Side-chain preferences of a nanobody designed against an RBP11-like protein

The target is the DNA-directed RNA polymerase RBP11-like dimerisation domain-containing protein from Aphidomorpha.

Target sequence: MTELLEDDVNIGPSELDRTFVFEDEGHTLGSLLTYILESFPETDFCAYSIRHPSENKIYLRLKVKNGHTVEDVFKRGFQELNQLLNHVKKTFNKAISTYEDTKATE

Starting nanobody, numbered sequentially along the chain: EVQLVESGGGLVQPGGSLTLSCAASGSTFSIKSRAWYRQAPGKKRELVAGIGLFGYTYYMDSVKGRFTISRDNAKNSVYLQMNSLRAEDTAVYYCTAMAGRGGRDGATQYWGQGTLVTVSS

This is the structural model for those sequences.
Amino acid sequence: MTELLEDDVNIGPSELDRTFVFEDEGHTLGSLLTYILESFPETDFCAYSIRHPSENKIYLRLKVKNGHTVEDVFKRGFQELNQLLNHVKKTFNKAISTYEDTKATE
Amino acid sequence: EVQLVESGGGLVQPGGSLTLSCAASGSTFSIKSRAWYRQAPGKKRELVAGIGLFGYTYYMDSVKGRFTISRDNAKNSVYLQMNSLRAEDTAVYYCTAMAGRGGRDGATQYWGQGTLVTVSS
Repeated sequence: MTELLEDDVNIGPSELDRTFVFEDEGHTLGSLLTYILESFPETDFCAYSIRHPSENKIYLRLKVKNGHTVEDVFKRGFQELNQLLNHVKKTFNKAISTYEDTKATE
Repeated sequence: EVQLVESGGGLVQPGGSLTLSCAASGSTFSIKSRAWYRQAPGKKRELVAGIGLFGYTYYMDSVKGRFTISRDNAKNSVYLQMNSLRAEDTAVYYCTAMAGRGGRDGATQYWGQGTLVTVSS
């Protein structure tokens, strides 16, 4: 008997390897989430698929290393999405401000 | 393609401070995220702090409020400010980066050689 059986049981539960279903979503959300989640050092595997295009949903699998949970890594992924949106807004506002300054000198 | 070099380790008294630096070179445009790990003798390597693709910072519980990770993209560098150091913070600290080349391979993890931090009275 080896101690690997206990590690396999702990790995098998949803804490380390889970597939999420996102209804009414497609490649936009799937590719974005996968891109973000695979960037973390704790991620073992992340990929999404569309099994049946008529279902209008995606299946996203996330597997993480021992010592972490799928829930925590996924929540961090959502925090990264918030940072992306904040970054985009700030970049747009800066561009608008620069354009207004340039136009004022004409 | 990415090379990482840590610096700033040393001997410090409990309650003291150190700043670790990690400079990246090579294909730095492909870097997605940076993190610090540490490994004490006889212990598993553990995540200390990270900074994500869009700048979100995260920390292990035992260092929250004491350590701060930051990034300077112009210098391709990340920093770990370590305050209120304790004996249990003694370890070799490694910086790591997740970087991708594009195409089918996804992201690859790169590691520095490590820098020793010793906290003792």

All structures and outcomes described here are computational predictions, and none has been measured in an experiment.

The first variant carries Tyr58Gln in the binder's CDR2, replacing a ring that rests against Arg76 on a target helix. Computed binding goes down relative to the starting design, which remains the baseline. The variant cannot be placed reliably on the target, perhaps because glutamine lacks the broad face that tyrosine offers to an arginine.

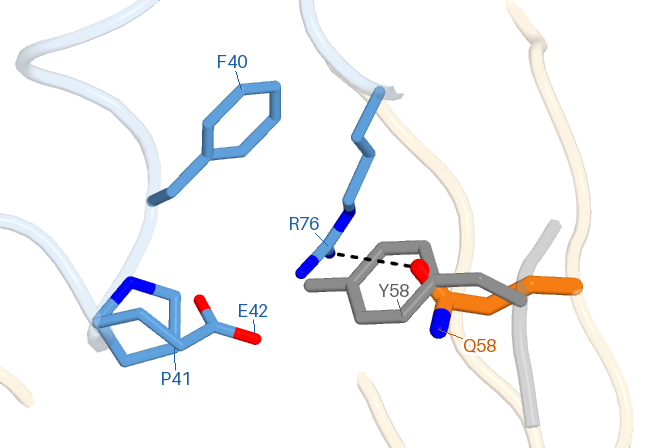
Tyr58Gln near target Glu42 and Arg76, with the old side chain in gray, the new one in orange and target residues in blue. These views use one predicted model apiece and draw its polar contacts as dashes; the text follows the consensus of the predictions, so the two can differ.

Gly55Lys and Tyr56Gln are made together in CDR2. Gly55 only grazes target Glu80 and Gln83, whereas Tyr56 lies along target Arg76, Gln79 and Glu80 and hydrogen-bonds to Glu80 through its backbone. The pair underperforms in silico. No dependable complex emerges, and the effect of the added lysine cannot be separated from that of the lost ring.

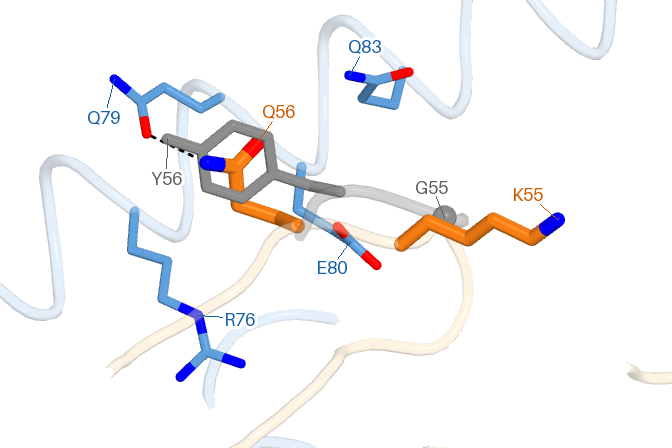
Gly55Lys and Tyr56Gln beside target Arg76, Gln79, Glu80 and Gln83.

Tyr56Lys alone exchanges the same helix-facing ring for a flexible, positively charged chain. Predicted affinity falls, and the binding geometry becomes uncertain. Although lysine could in principle pair with target Glu80, it would also lie near Arg76 and probably covers the helix less well.

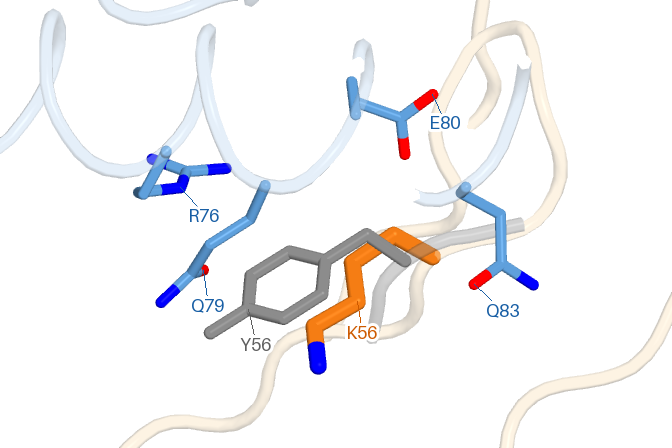
Tyr56Lys with target Arg76, Gln79 and Glu80.

Tyr56His puts a smaller aromatic ring in place of the one against target Arg76, Gln79 and Glu80. Computed binding is essentially unchanged, and the baseline keeps tyrosine. Histidine loses Arg76 but retains the other contacts, including the backbone hydrogen bond. Elsewhere, binder Tyr37 trades its contact with target Pro41 for a hydrogen bond to Glu42, while binder Gln109 meets Pro41. A flat ring may be the main requirement at position 56.

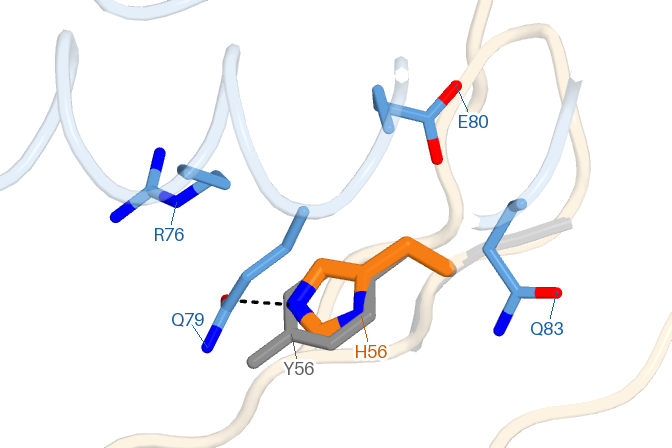
Tyr56His with target Arg76, Gln79 and Glu80.

Tyr58Phe removes only the hydroxyl from the binder ring that leans on target Arg76. The modelled interaction gets weaker, with no trustworthy pose to inspect. Taken with the glutamine variant, this suggests that the position needs both the ring and its polar tip.

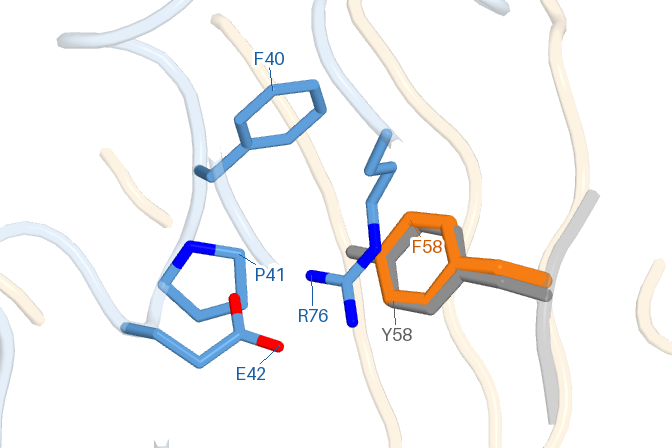
Tyr58Phe among target Phe40, Pro41, Glu42 and Arg76.

Tyr56Arg introduces a guanidinium group where tyrosine covers the target helix from Arg76 to Glu80. It is disfavored by the calculation, and its contacts remain unresolved. As with lysine, the likely cost is the loss of aromatic packing, possibly compounded by repulsion from Arg76.

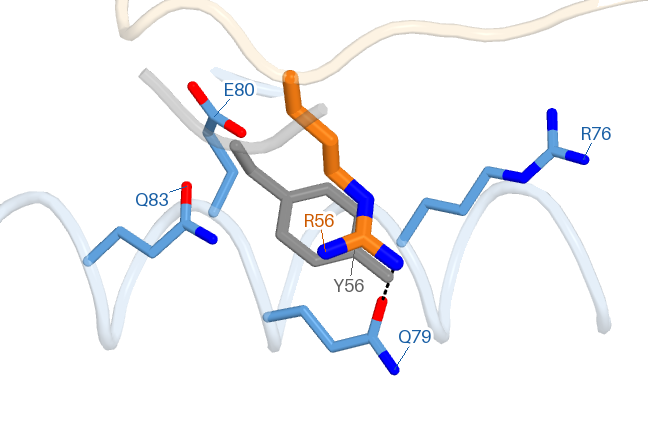
Tyr56Arg alongside target Arg76, Gln79, Glu80 and Gln83.

Leu53Lys alters a CDR2 residue that touches target Tyr35 and forms a backbone hydrogen bond to target Glu80. Predicted affinity rises, and this variant becomes the baseline. Lys53 keeps the backbone bond, but neither it nor binder Lys32 now lies against Tyr35. Binder Tyr37 leaves target Pro41, and both Tyr37 and Tyr58 gain hydrogen bonds to target Glu42. Since the lysine finds no new partner, the benefit may come indirectly from a shift in how the nanobody sits.

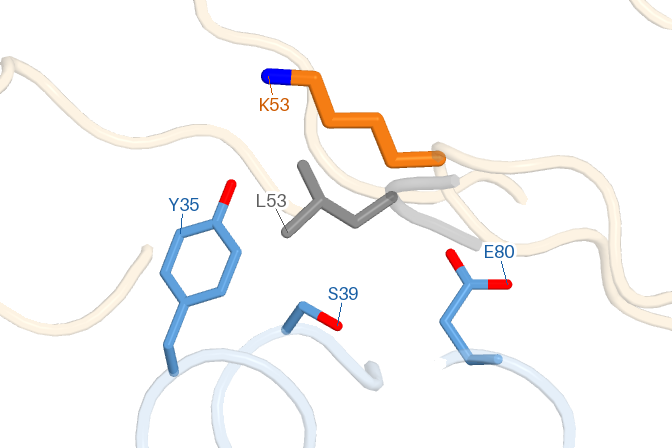
Leu53Lys near target Tyr35, Ser39 and Glu80.

In CDR1, Ser33Lys replaces a small residue that hydrogen-bonds to the backbone of target Ser39. Computed binding goes down sharply, and no credible docking is obtained. Such a close approach to the target's main chain probably leaves no room for lysine.

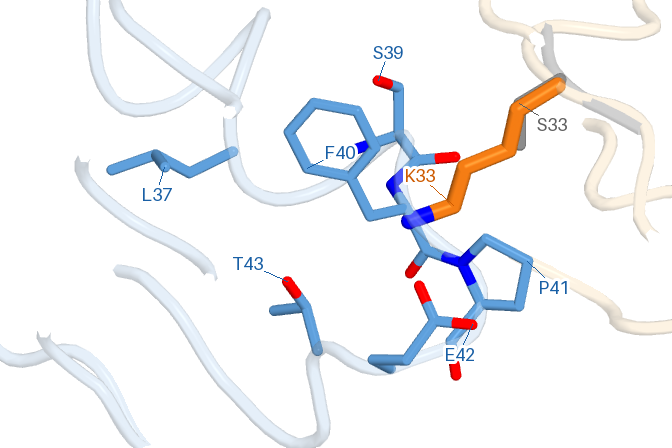
Ser33Lys laid onto the earlier design's pose, with target Ser39, Phe40 and Pro41.

Tyr56Leu and Tyr58His change two binder rings at once. In the current baseline, Tyr56 still lines the target helix around Glu80, while Tyr58 contacts target Phe40 and Arg76 and hydrogen-bonds to Glu42. The combination is strongly disfavored by the calculation. Its structure is uncertain and neither mutation is isolated, although leucine lacks a flat face and histidine may be too short to reach Glu42.

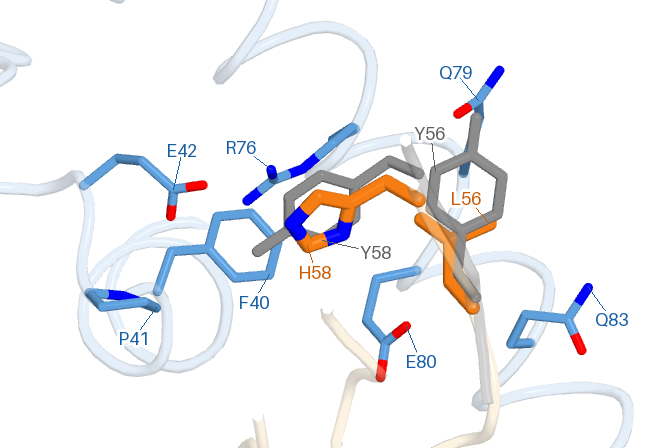
Tyr56Leu and Tyr58His with target Phe40, Glu42, Arg76 and Glu80.

Gly52Thr adds a branched side chain at a CDR2 position that makes only marginal contact with target Glu80. Predicted affinity falls. Threonine meets target Phe40 and Glu80 and hydrogen-bonds to the latter, but binder Tyr56 loses both its packing and its backbone bond with Glu80, and binder Leu47 parts from target Glu42. The new contacts appear to displace more valuable ones.

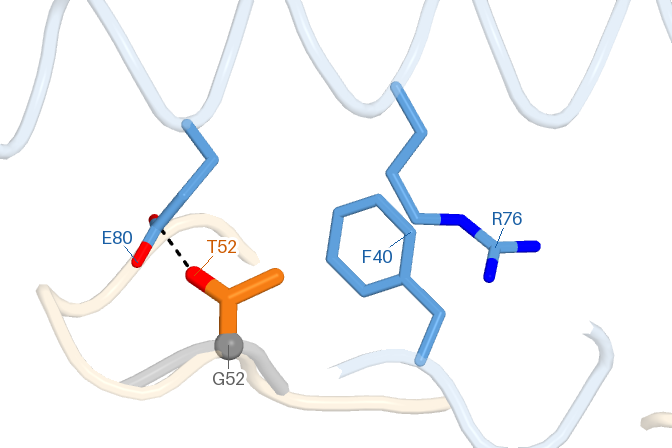
Gly52Thr with target Phe40, Arg76 and Glu80.

Thr96Ser removes a methyl group from a CDR3 residue that just brushes target Pro41. The modelled interaction gets much weaker, and the binder has no well-defined placement. So slight a contact does not explain a loss this large.

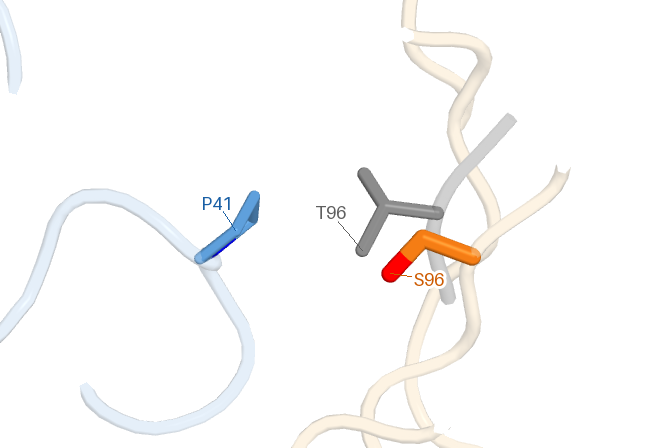
Thr96Ser next to target Pro41.

Thr96Gln instead lengthens the side chain at that glancing contact with target Pro41. This variant underperforms badly in silico, again without a reliable structure. Because both a smaller and a longer residue fare poorly, threonine's branched shape may help to support the base of CDR3.

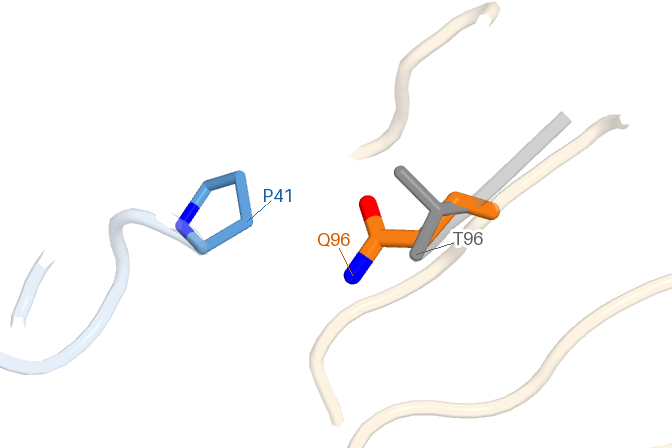
Thr96Gln next to target Pro41.

Phe54Tyr in CDR2 is combined with Ala107Leu in CDR3. Phe54 sits among target Tyr35, Glu80, Gln83 and Leu84, with a backbone hydrogen bond to Glu80, while Ala107 scarcely reaches target Glu38. Computed binding goes up, and both mutations enter the baseline. Tyr54 keeps the contacts with Glu80, Gln83 and Leu84, now hydrogen-bonds to Tyr35 and extends to target His87. Leu107 settles against target Glu38 and Ser39. The added hydroxyl, the larger aliphatic surface or both could be responsible.

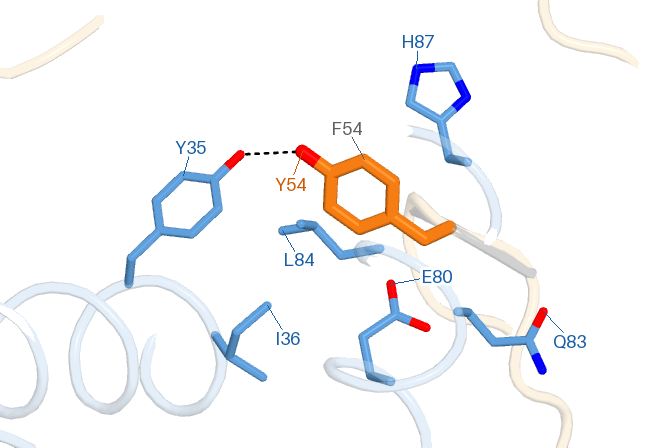
Phe54Tyr among target Tyr35, Glu80, Gln83, Leu84 and His87.

Tyr56Val is paired with Met98Tyr, changing the ring on target Arg76, Gln79 and Glu80 and a CDR3 methionine that spans target Ser39, Phe40 and Pro41. Predicted affinity falls steeply. Val56 keeps its backbone bond but loses Arg76, and Tyr98 touches only Ser39. Binder Tyr37 and Leu47 also lose hold of target Glu42, and new contacts, such as binder Tyr58 with target His68, do not compensate. Poorer packing at either mutated site could account for the result.

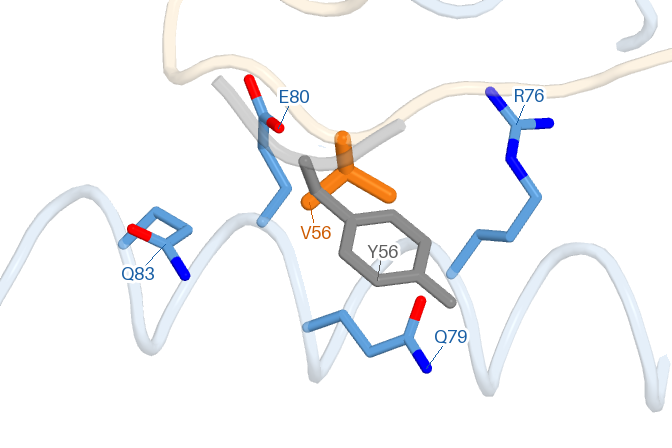
Tyr56Val beside target Arg76, Gln79 and Glu80.

Gln109Tyr replaces a CDR3 amide that hydrogen-bonds to Lys65 in a target loop. The modelled interaction becomes far weaker. The prediction settles on no clear arrangement, but a bulky, rigid ring may be unable to reproduce glutamine's bond to the lysine.

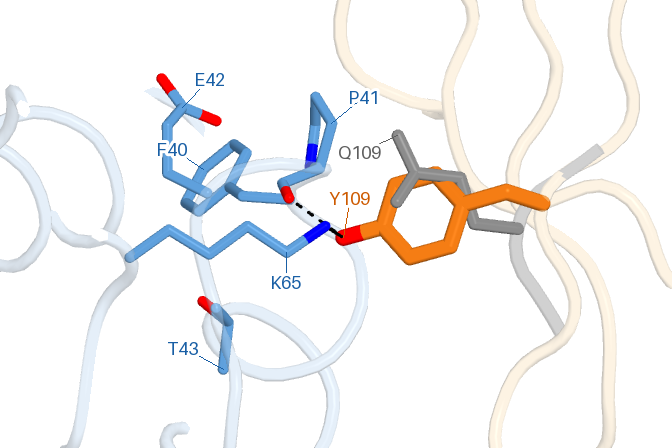
Gln109Tyr near target Pro41, Glu42 and Lys65.

Ser33Gly removes the CDR1 side chain that bonds to the backbone of target Ser39. The variant outperforms the baseline in silico and replaces it. Gly33 bonds to Ser39 directly, main chain to main chain. Binder Tyr54 gains packing against target Tyr35, as does binder Tyr58 against target Glu42, and the backbone of binder Gly103 bonds to target Glu38, although Leu107 loses its contact with Ser39. Glycine probably permits a closer fit, which agrees with the heavy penalty for lysine here.

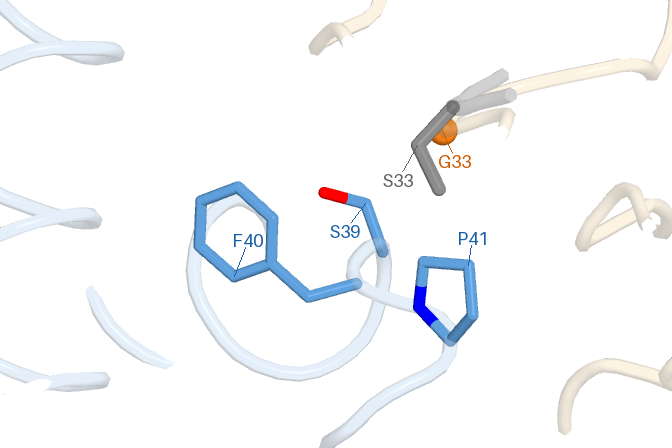
Ser33Gly with target Ser39, Phe40 and Pro41.

The best design overall therefore carries Ser33Gly, Leu53Lys, Phe54Tyr and Ala107Leu. Its predicted affinity is far above that of the starting nanobody, and its interface is modelled with confidence.

Final sequence: EVQLVESGGGLVQPGGSLTLSCAASGSTFSIKGRAWYRQAPGKKRELVAGIGKYGYTYYMDSVKGRFTISRDNAKNSVYLQMNSLRAEDTAVYYCTAMAGRGGRDGLTQYWGQGTLVTVSS

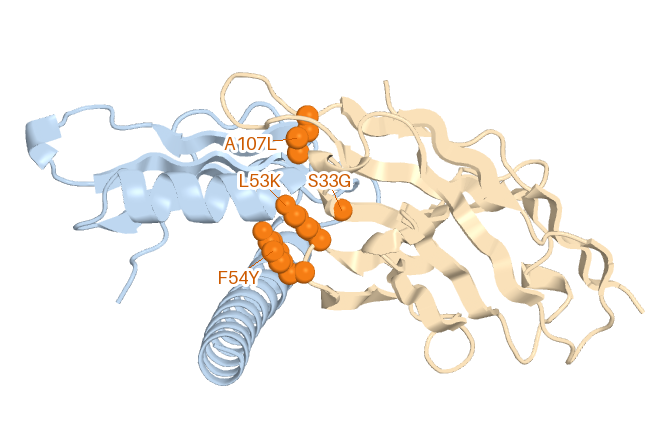
The whole final complex, with the target in pale blue, the binder in pale orange and side chains that differ from the start as orange spheres.

Against this target, the predictions favor a binder whose CDR2 holds target Glu80 through the backbones of residues 53, 54 and 56 and surrounds it with aromatic side chains. Position 56 suits a ring, either tyrosine or histidine, lying along the helix. Position 58 prefers tyrosine, which covers target Phe40 and Arg76 and joins framework Tyr37 in bonding to target Glu42. Lysine is preferred to leucine at 53, and Tyr54 and Leu107 are favored as a pair.

Around target Ser39 and the loop that follows it, the calculations favor glycine at binder position 33, with Thr96 and Met98 retained beside target Pro41 and Gln109 available to target Lys65. They argue against long cationic side chains at 33 or 56, added bulk at 52, removal of the hydroxyl at 58, serine or glutamine at 96, and tyrosine at 109. A new contact appears to be worth little if it disturbs the backbone hydrogen bonds to target Glu80.